The target is indolethylamine N-methyltransferase-like isoform X7, from Hyla sarda.

Target sequence: MRTISSDSGGVITNGHIKGRTLLQFNPGPAPYKLLVCCDFFEEINVLEFNEENSKELRKWLKKDPGALDWTRASQYACTLEGKSNGWIEKEEQLRERIKRVIDCDLTADPLVTPGTLPPVDCILSIGGLESIINDQDNFRKNLGKMAALLKVGGHVAFFGAINGKSYKVGEHLVPCFGYNEGFLKAALRDTGFVIESLERRPGVDISDYIIYDSFVYVRARKVRET

Starting minibinder sequence: NKRLRKDLVRLYVPLARLEEKLAENPGDEKLRIKYIQQVNFFVDNLFVLYGSPDEDDVEAFLDFLKENMPELAEAFEEVYERRR

Structure prediction before any mutation:
Amino acid sequence: MRTISSDSGGVITNGHIKGRTLLQFNPGPAPYKLLVCCDFFEEINVLEFNEENSKELRKWLKKDPGALDWTRASQYACTLEGKSNGWIEKEEQLRERIKRVIDCDLTADPLVTPGTLPPVDCILSIGGLESIINDQDNFRKNLGKMAALLKVGGHVAFFGAINGKSYKVGEHLVPCFGYNEGFLKAALRDTGFVIESLERRPGVDISDYIIYDSFVYVRARKVRET
Amino acid sequence: NKRLRKDLVRLYVPLARLEEKLAENPGDEKLRIKYIQQVNFFVDNLFVLYGSPDEDDVEAFLDFLKENMPELAEAFEEVYERRR
Repeated sequence: MRTISSDSGGVITNGHIKGRTLLQFNPGPAPYKLLVCCDFFEEINVLEFNEENSKELRKWLKKDPGALDWTRASQYACTLEGKSNGWIEKEEQLRERIKRVIDCDLTADPLVTPGTLPPVDCILSIGGLESIINDQDNFRKNLGKMAALLKVGGHVAFFGAINGKSYKVGEHLVPCFGYNEGFLKAALRDTGFVIESLERRPGVDISDYIIYDSFVYVRARKVRET
Repeated sequence: NKRLRKDLVRLYVPLARLEEKLAENPGDEKLRIKYIQQVNFFVDNLFVLYGSPDEDDVEAFLDFLKENMPELAEAFEEVYERRR
């Protein structure tokens, strides 16, 4: 399985995405996923839907002795980028660049209290869209909420899983929302985006527990308010 | 390394709590979304953390998973073997 940090770097560098401000959508508690973003953005804002994740990230930002130790992940991420000896400096750069960690409720509209976050130049969602989506209407609504946080002319970039399957929780089958490429394109267009890049790669089949048909890497530009 | 094992167990606790809540409330979509997010995060971070780690730590954590969440243990072991 490839790391999210490696995939993030590929999306950003291939996309010609530029700007000063980033909103990282639901990255989880692990800072290593954000290290590559320091090469491209002066200000990083993090939006989280699970308070346990934001709590762990805040501990790491403060260098709290009780924080999870992400050293090996940071070293690995920097090695993939050809910068294995620079991981300490990269972590400190990230701590400086992260300006906000925002706790959100996915059902809230707007997602972020007005005045808390100015519209950003770029939104990045890595490995998380299927985890915040439970049907086609909810997916479209959340795209709209994301678009409201983005400047016109700004970019959204993400990877997502095509045709996700169910998860098994003990004896219970927990359904995942599955979507195909056609739905994704239509939802983005209807939400005021033009797709500038869409790349598809084979997924990873790990039993019935976690399964995807393929991953897509998408970059889209916001061309209108909706 | 003992700290890495401690951190892996700490990543498991939120997942185990969400699993219990979801089993009690299987129709709760907010809990389902949080659980799926934590499963993806847990699996993904385990593989990143164990990219070249001490195999004794991995084995001990696999034993912990087999006892507490055998289906996740099976998925982790399969992907870990591919990445060795």

Nothing here is measured: every structure and every effect on binding is a computed prediction.

## Trial 1: G51→L + L72→V

Predicted affinity after G51→L + L72→V stands above that of the starting design. The binder's G51, in helix 2, has no lasting contact with the target. Leucine there rests against the target's R72, A73 and Y76, a helical patch whose aliphatic stem, methyl group and aromatic ring suit a nonpolar side chain. Binder position 72, in helix 4, makes no steady contact before or after. That makes L51 the likelier contributor, though we can't separate the edits. Both go into the current lead.

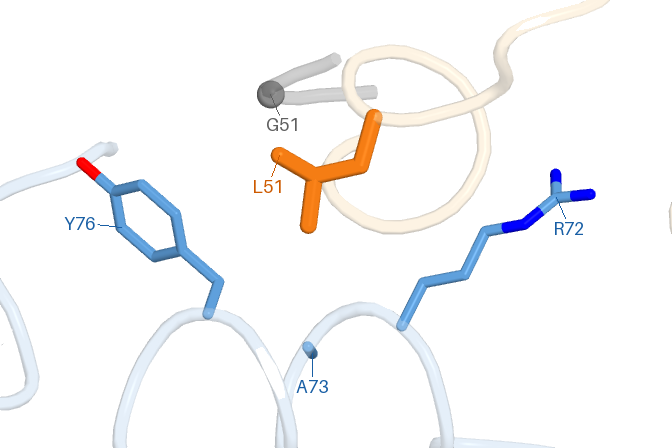
G51→L, with the old residue in gray, the new one in orange, and the target's R72, A73 and Y76 in blue. Throughout, dashed lines are the polar contacts of just the one model drawn; some don't hold up in repeat predictions, and the text doesn't count them.

## Trial 2: P14→M

Versus the current lead, P14→M is predicted to bind better. The proline, in binder helix 1, has no steady partner, while methionine reaches the target's E52 and lies against it. Proline also lacks the backbone NH that helices use for hydrogen bonding, so the gain could come from the new contact, a more regular helix, or both. We keep M14.

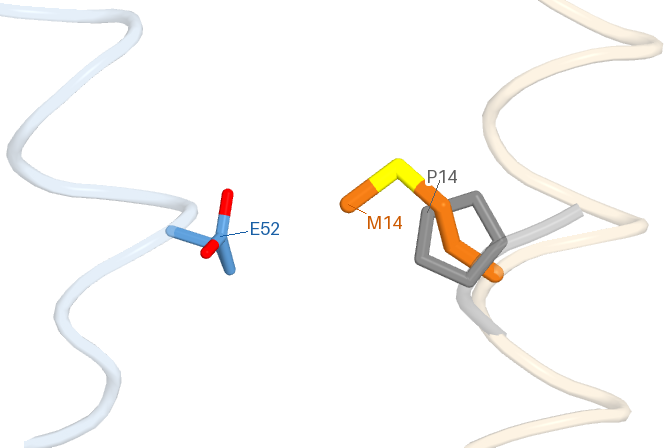
P14→M beside the target's E52.

## Trial 3: Y35→N + F47→W

For binding to the target, Y35→N + F47→W is predicted to be strongly unfavorable. Both sit in binder helix 2. Y35 leans on the target's H172 and hydrogen bonds to it, and the shorter asparagine loses both interactions. F47 nestles among the target's R2, Y32 and Y76, whereas tryptophan meets the target's M1 instead, perhaps because its larger ring doesn't fit the same spot. Either loss could matter, and we keep neither edit.

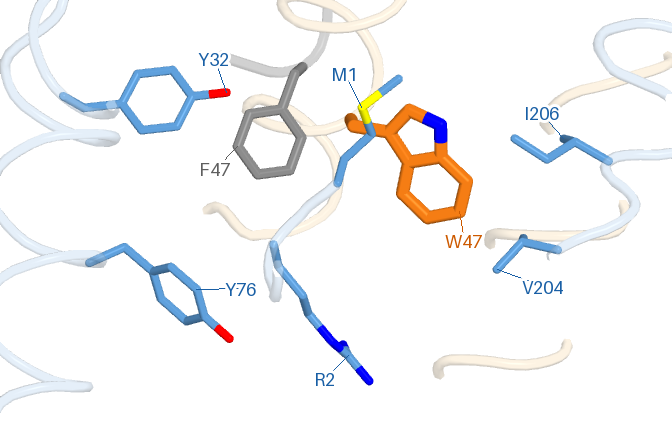
F47→W with the target's M1, R2, Y32 and Y76.

## Trial 4: L4→K + D44→N

So here's the deal with the L4→K + D44→N variant: it's predicted to bind far worse. It can't be placed reliably on the target, so we have only the old contacts to go on. In binder helix 2, D44 forms a salt bridge with the target's K33, hydrogen bonds to its Y32, and touches its A30 and W70. Asparagine would give up the charge pairing. In helix 1, L4 only grazes the target's D69 and R72, but lysine would add a charge near them. The salt bridge is a plausible, unproven explanation. The current lead stands.

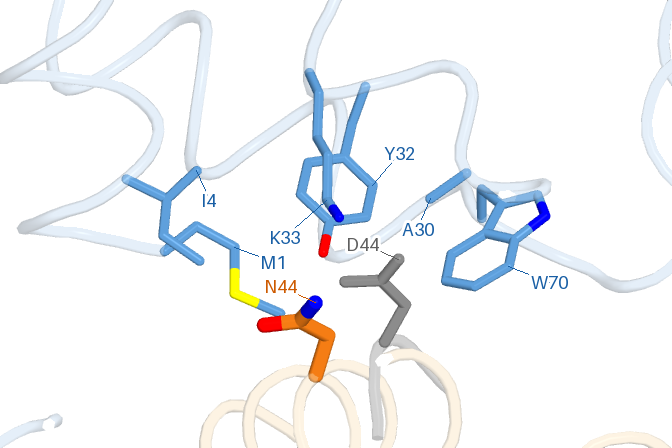
D44→N among the target's A30, Y32, K33 and W70.

## Trial 5: N40→L + F47→Q

In terms of predicted binding, N40→L + F47→Q is a large step backward from the current lead. Again the modelled complex is too uncertain to read. Within binder helix 2, leucine can't make N40's hydrogen bond to the target's Y167, and glutamine removes the ring that sits against the target's R2, Y32 and Y76. Two poor variants now involve F47, which suggests it matters, but each carries a second edit. We drop this pair.

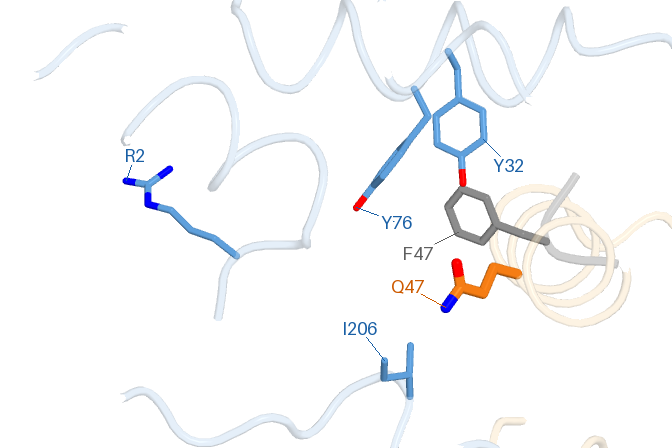
F47→Q with the target's R2, Y32, Y76 and I206.

## Trial 6: L18→Y + N40→I

Computed affinity after L18→Y + N40→I falls below that of the current lead. In binder helix 1, L18 just brushes the target's N50, and tyrosine turns that into a hydrogen bond. Meanwhile, isoleucine at binder position 40 loses the hydrogen bond to the target's Y167 and only skims its K33, S131 and Y167. The binder's I33 and Q37 also lose contact with the target's F49. The new bond apparently doesn't cover the losses, and neither edit stays.

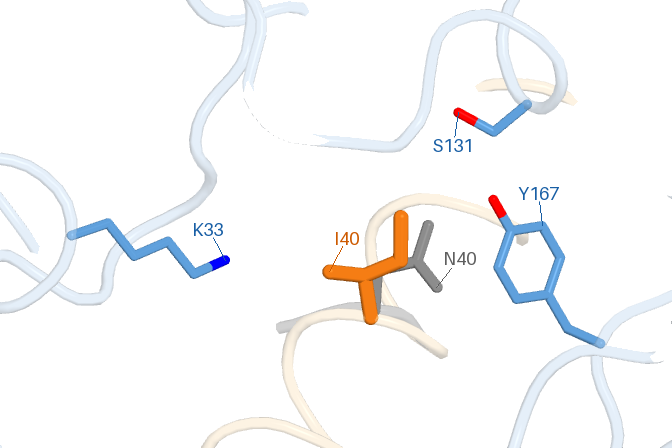
N40→I near the target's K33, S131 and Y167.

## Trial 7: R10→Q + Y12→H

Compared with the current lead, R10→Q + Y12→H is expected to bind much worse. No trustworthy arrangement of the complex emerges. Before these helix 1 edits, the binder's R10 forms a salt bridge with the target's E56, and Y12 lies against the target's H172. Glutamine removes the positive charge and histidine offers a smaller ring, so either could loosen this helix's hold. Both are set aside.

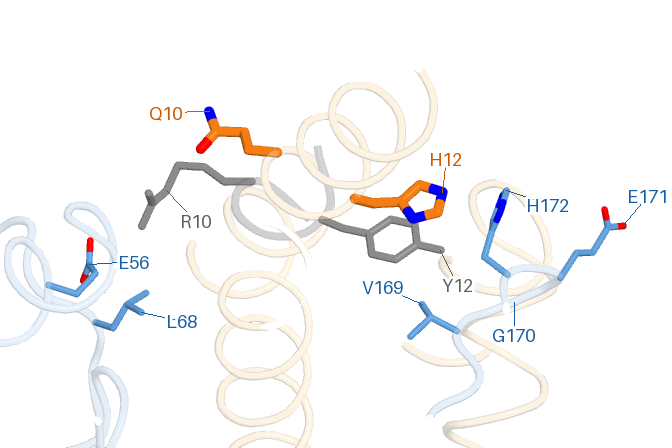
R10→Q + Y12→H with the target's E56, L68 and H172.

## Trial 8: F41→K

F41→K comes out as highly unfavorable for predicted binding. This is a single edit, so we can assign the effect. F41, in binder helix 2, is surrounded by the target's P29, N53, E56, L68 and W70. The lysine variant has no dependable placement, but it probably suffers from putting a flexible, charged chain where a flat ring meets proline, leucine and tryptophan. Having the target's acidic E56 nearby doesn't rescue it. F41 stays.

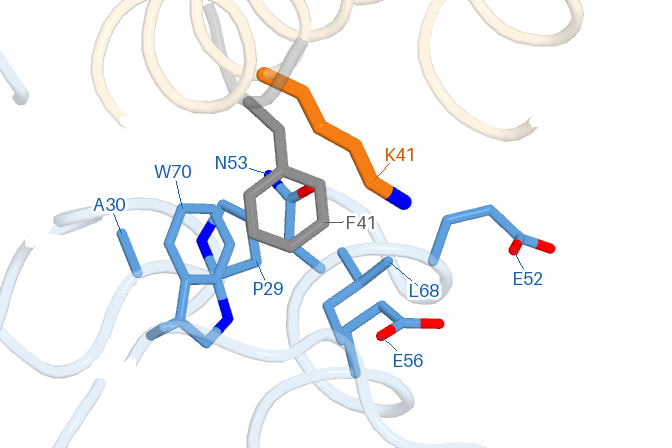
F41→K among the target's P29, N53, E56, L68 and W70.

## Trial 9: L18→V + F41→Y

Here's the story with L18→V + F41→Y: its modelled binding is far worse. Valine gives up the binder's faint touch on the target's N50, while tyrosine keeps the same target neighbors as F41. Farther off, the binder's E19 loses a hydrogen bond to the target's H172. The contacts at the edited sites don't explain so large a drop. An added hydroxyl may be costly in a partly nonpolar pocket, but we can't exclude the valine. We keep neither.

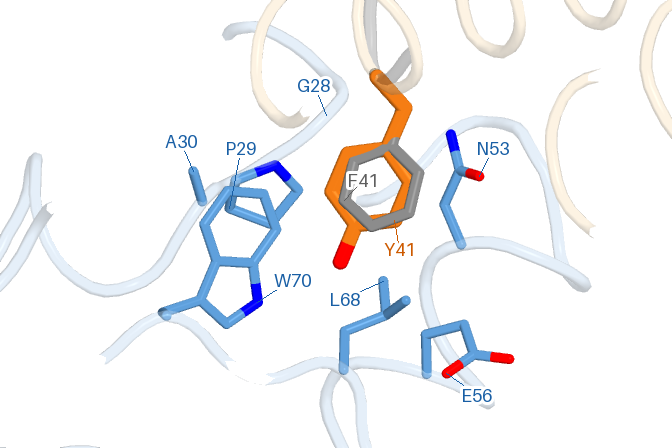
F41→Y among the target's P29, N53, E56, L68 and W70.

## Trial 10: V39→L

In terms of computed binding, V39→L is an improvement over the current lead. V39, in binder helix 2, touches the target's V169 and V174, yet leucine has no consistent target contact in this model, so the local contacts don't account for the gain. Leucine generally suits a helix better than the beta-branched valine, which may help. Elsewhere, the binder's E29 gains a hydrogen bond to the target's N138. L39 carries forward.

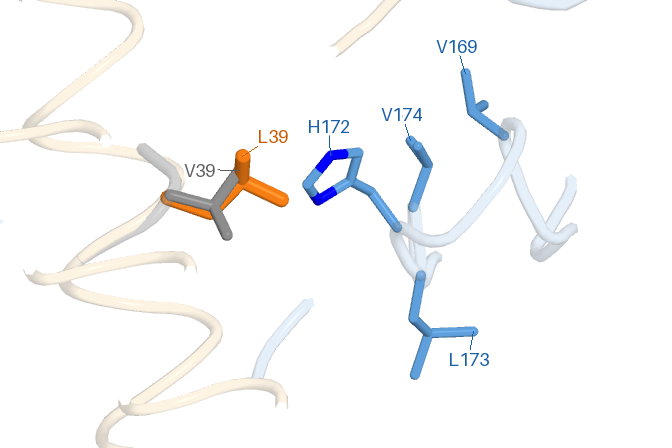
V39→L near the target's V169, H172, L173 and V174.

## Trial 11: M14→N + V79→L

Expected affinity after M14→N + V79→L sits below that of the current lead. The short, polar asparagine loses methionine's contact with the target's E52. In binder helix 4, leucine at 79 meets the target's M1 and I206 just as valine does. The lost contact is the more visible suspect, though the edits aren't tested apart. The current lead is unchanged.

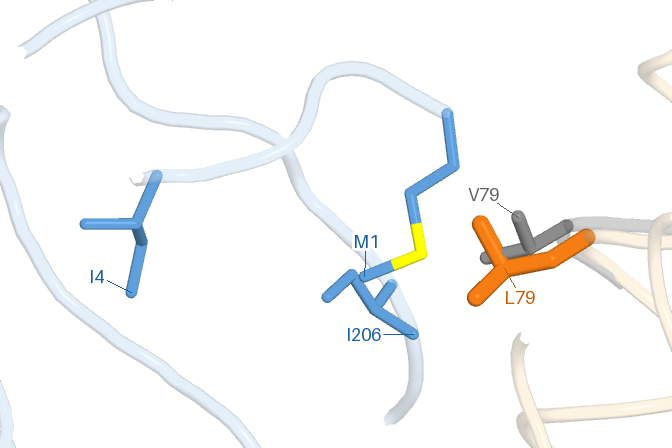
V79→L with the target's M1, I4 and I206.

## Trial 12: R3→K + D57→E

Against the current lead, R3→K + D57→E is predicted to bind better. In binder helix 1, R3 hydrogen bonds to the backbone of the target's P65 and A67, and lysine retains only the bond to A67. In helix 3, D57 has no regular partner, but glutamate, one methylene longer, forms a salt bridge with the target's R72. The binder's V48 also picks up contact with that arginine, while its P53 loses it. Extra reach is an appealing explanation, but the gain belongs to the pair, and we keep both.

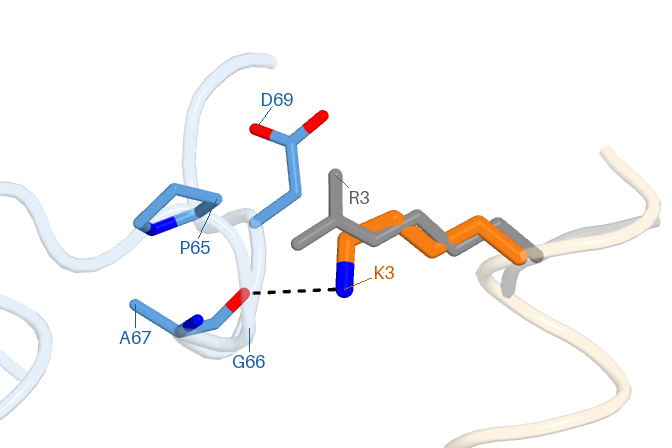
R3→K beside the target's P65, G66, A67 and D69.

## Trial 13: R32→K + I36→L

For R32→K + I36→L, the computed effect on binding is very unfavorable. In binder helix 2, R32 hydrogen bonds to the backbone of the target's S131 and I132. Lysine, lacking arginine's broad array of donors, loses those bonds and settles against the target's V174. I36 fits against the target's S131, I132 and V174, whereas leucine shifts to its Y167. These edits look conservative, but both let go of the same patch, which likely explains the drop. Neither is kept.

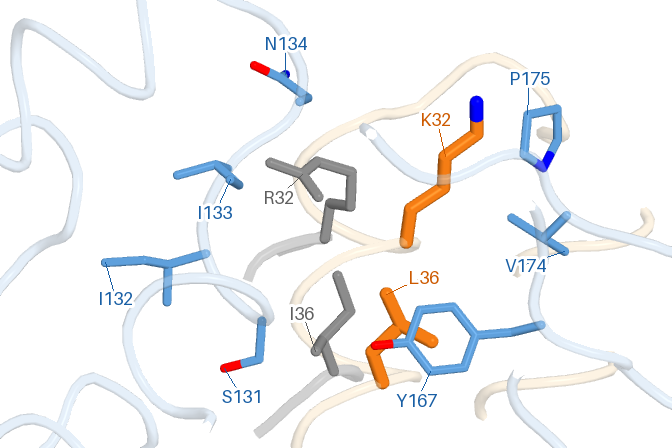
R32→K + I36→L with the target's S131, I132, Y167 and V174.

## Trial 14: N40→F

So here's the deal with N40→F: it's predicted to bind about the same. In the current lead, the binder's N40 now rests on the target's P27, without the earlier hydrogen bond to Y167. Phenylalanine lies against the target's G128 and S131 instead, which looks like an even trade. So asparagine doesn't seem essential here, and we should be slow to blame its loss for trials 5 and 6. With no gain, N40 stays.

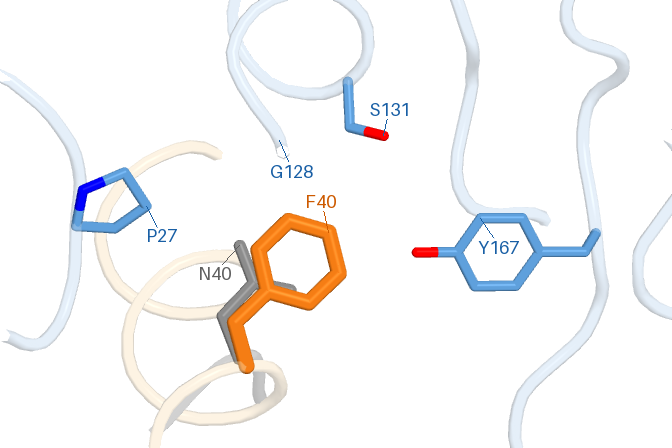
N40→F among the target's P27, G128, S131 and Y167.

## Trial 15: S52→G

As far as predicted binding goes, S52→G is a big step back from the current lead. This binder loop residue makes only glancing contact with the target's R72 either way, so its own contacts offer no explanation. Glycine may loosen the loop after helix 2, which would fit the loss of the backbone hydrogen bond from the binder's V48 to the target's R72. We retain serine.

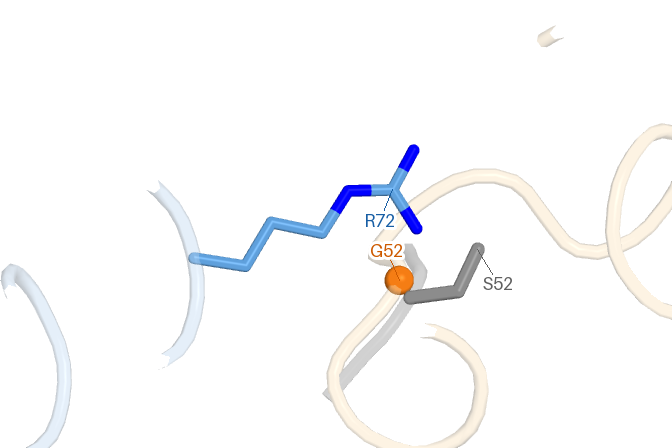
S52→G next to the target's R72.

## What this target wants

The best design overall comes from trial 12. It carries R3→K + P14→M + V39→L + G51→L + D57→E + L72→V, has a confidently modelled interface, and is predicted to bind far better than the start.

Final sequence: NKKLRKDLVRLYVMLARLEEKLAENPGDEKLRIKYIQQLNFFVDNLFVLYLSPDEDEVEAFLDFLKENMPEVAEAFEEVYERRR

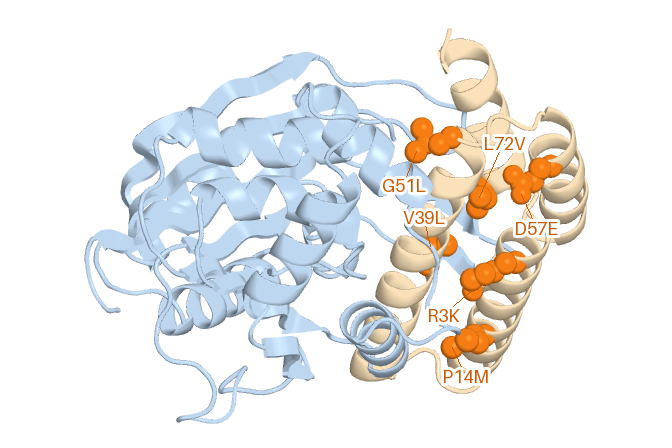
The final complex, with the target in pale blue, the binder in pale orange, and side chains that differ from the start as orange spheres.

The predictions favor an interface carried by binder helix 2. They want phenylalanine at 41, against the target's P29, L68 and W70. Paired edits also point to phenylalanine at 47 and leucine at 51, around the target's Y76, and to arginine at 32 with isoleucine at 36, on the target's S131 and I132. Leucine is preferred to valine at 39, and in the final model it touches the target's Y167 and V169. Position 40 accepts asparagine or phenylalanine.

Around that core, the predictions favor methionine at binder position 14, reaching the target's E52. The favored design also matches charges, pairing the binder's R10, D44 and E57 with the target's E56, K33 and R72 respectively, although none of these is tested alone.

They argue most directly against lysine at binder position 41 and glycine at 52. Less certainly, they discourage neutralizing the salt bridges, replacing F47, or assuming that a similar side chain will do at 32, 36 or 41.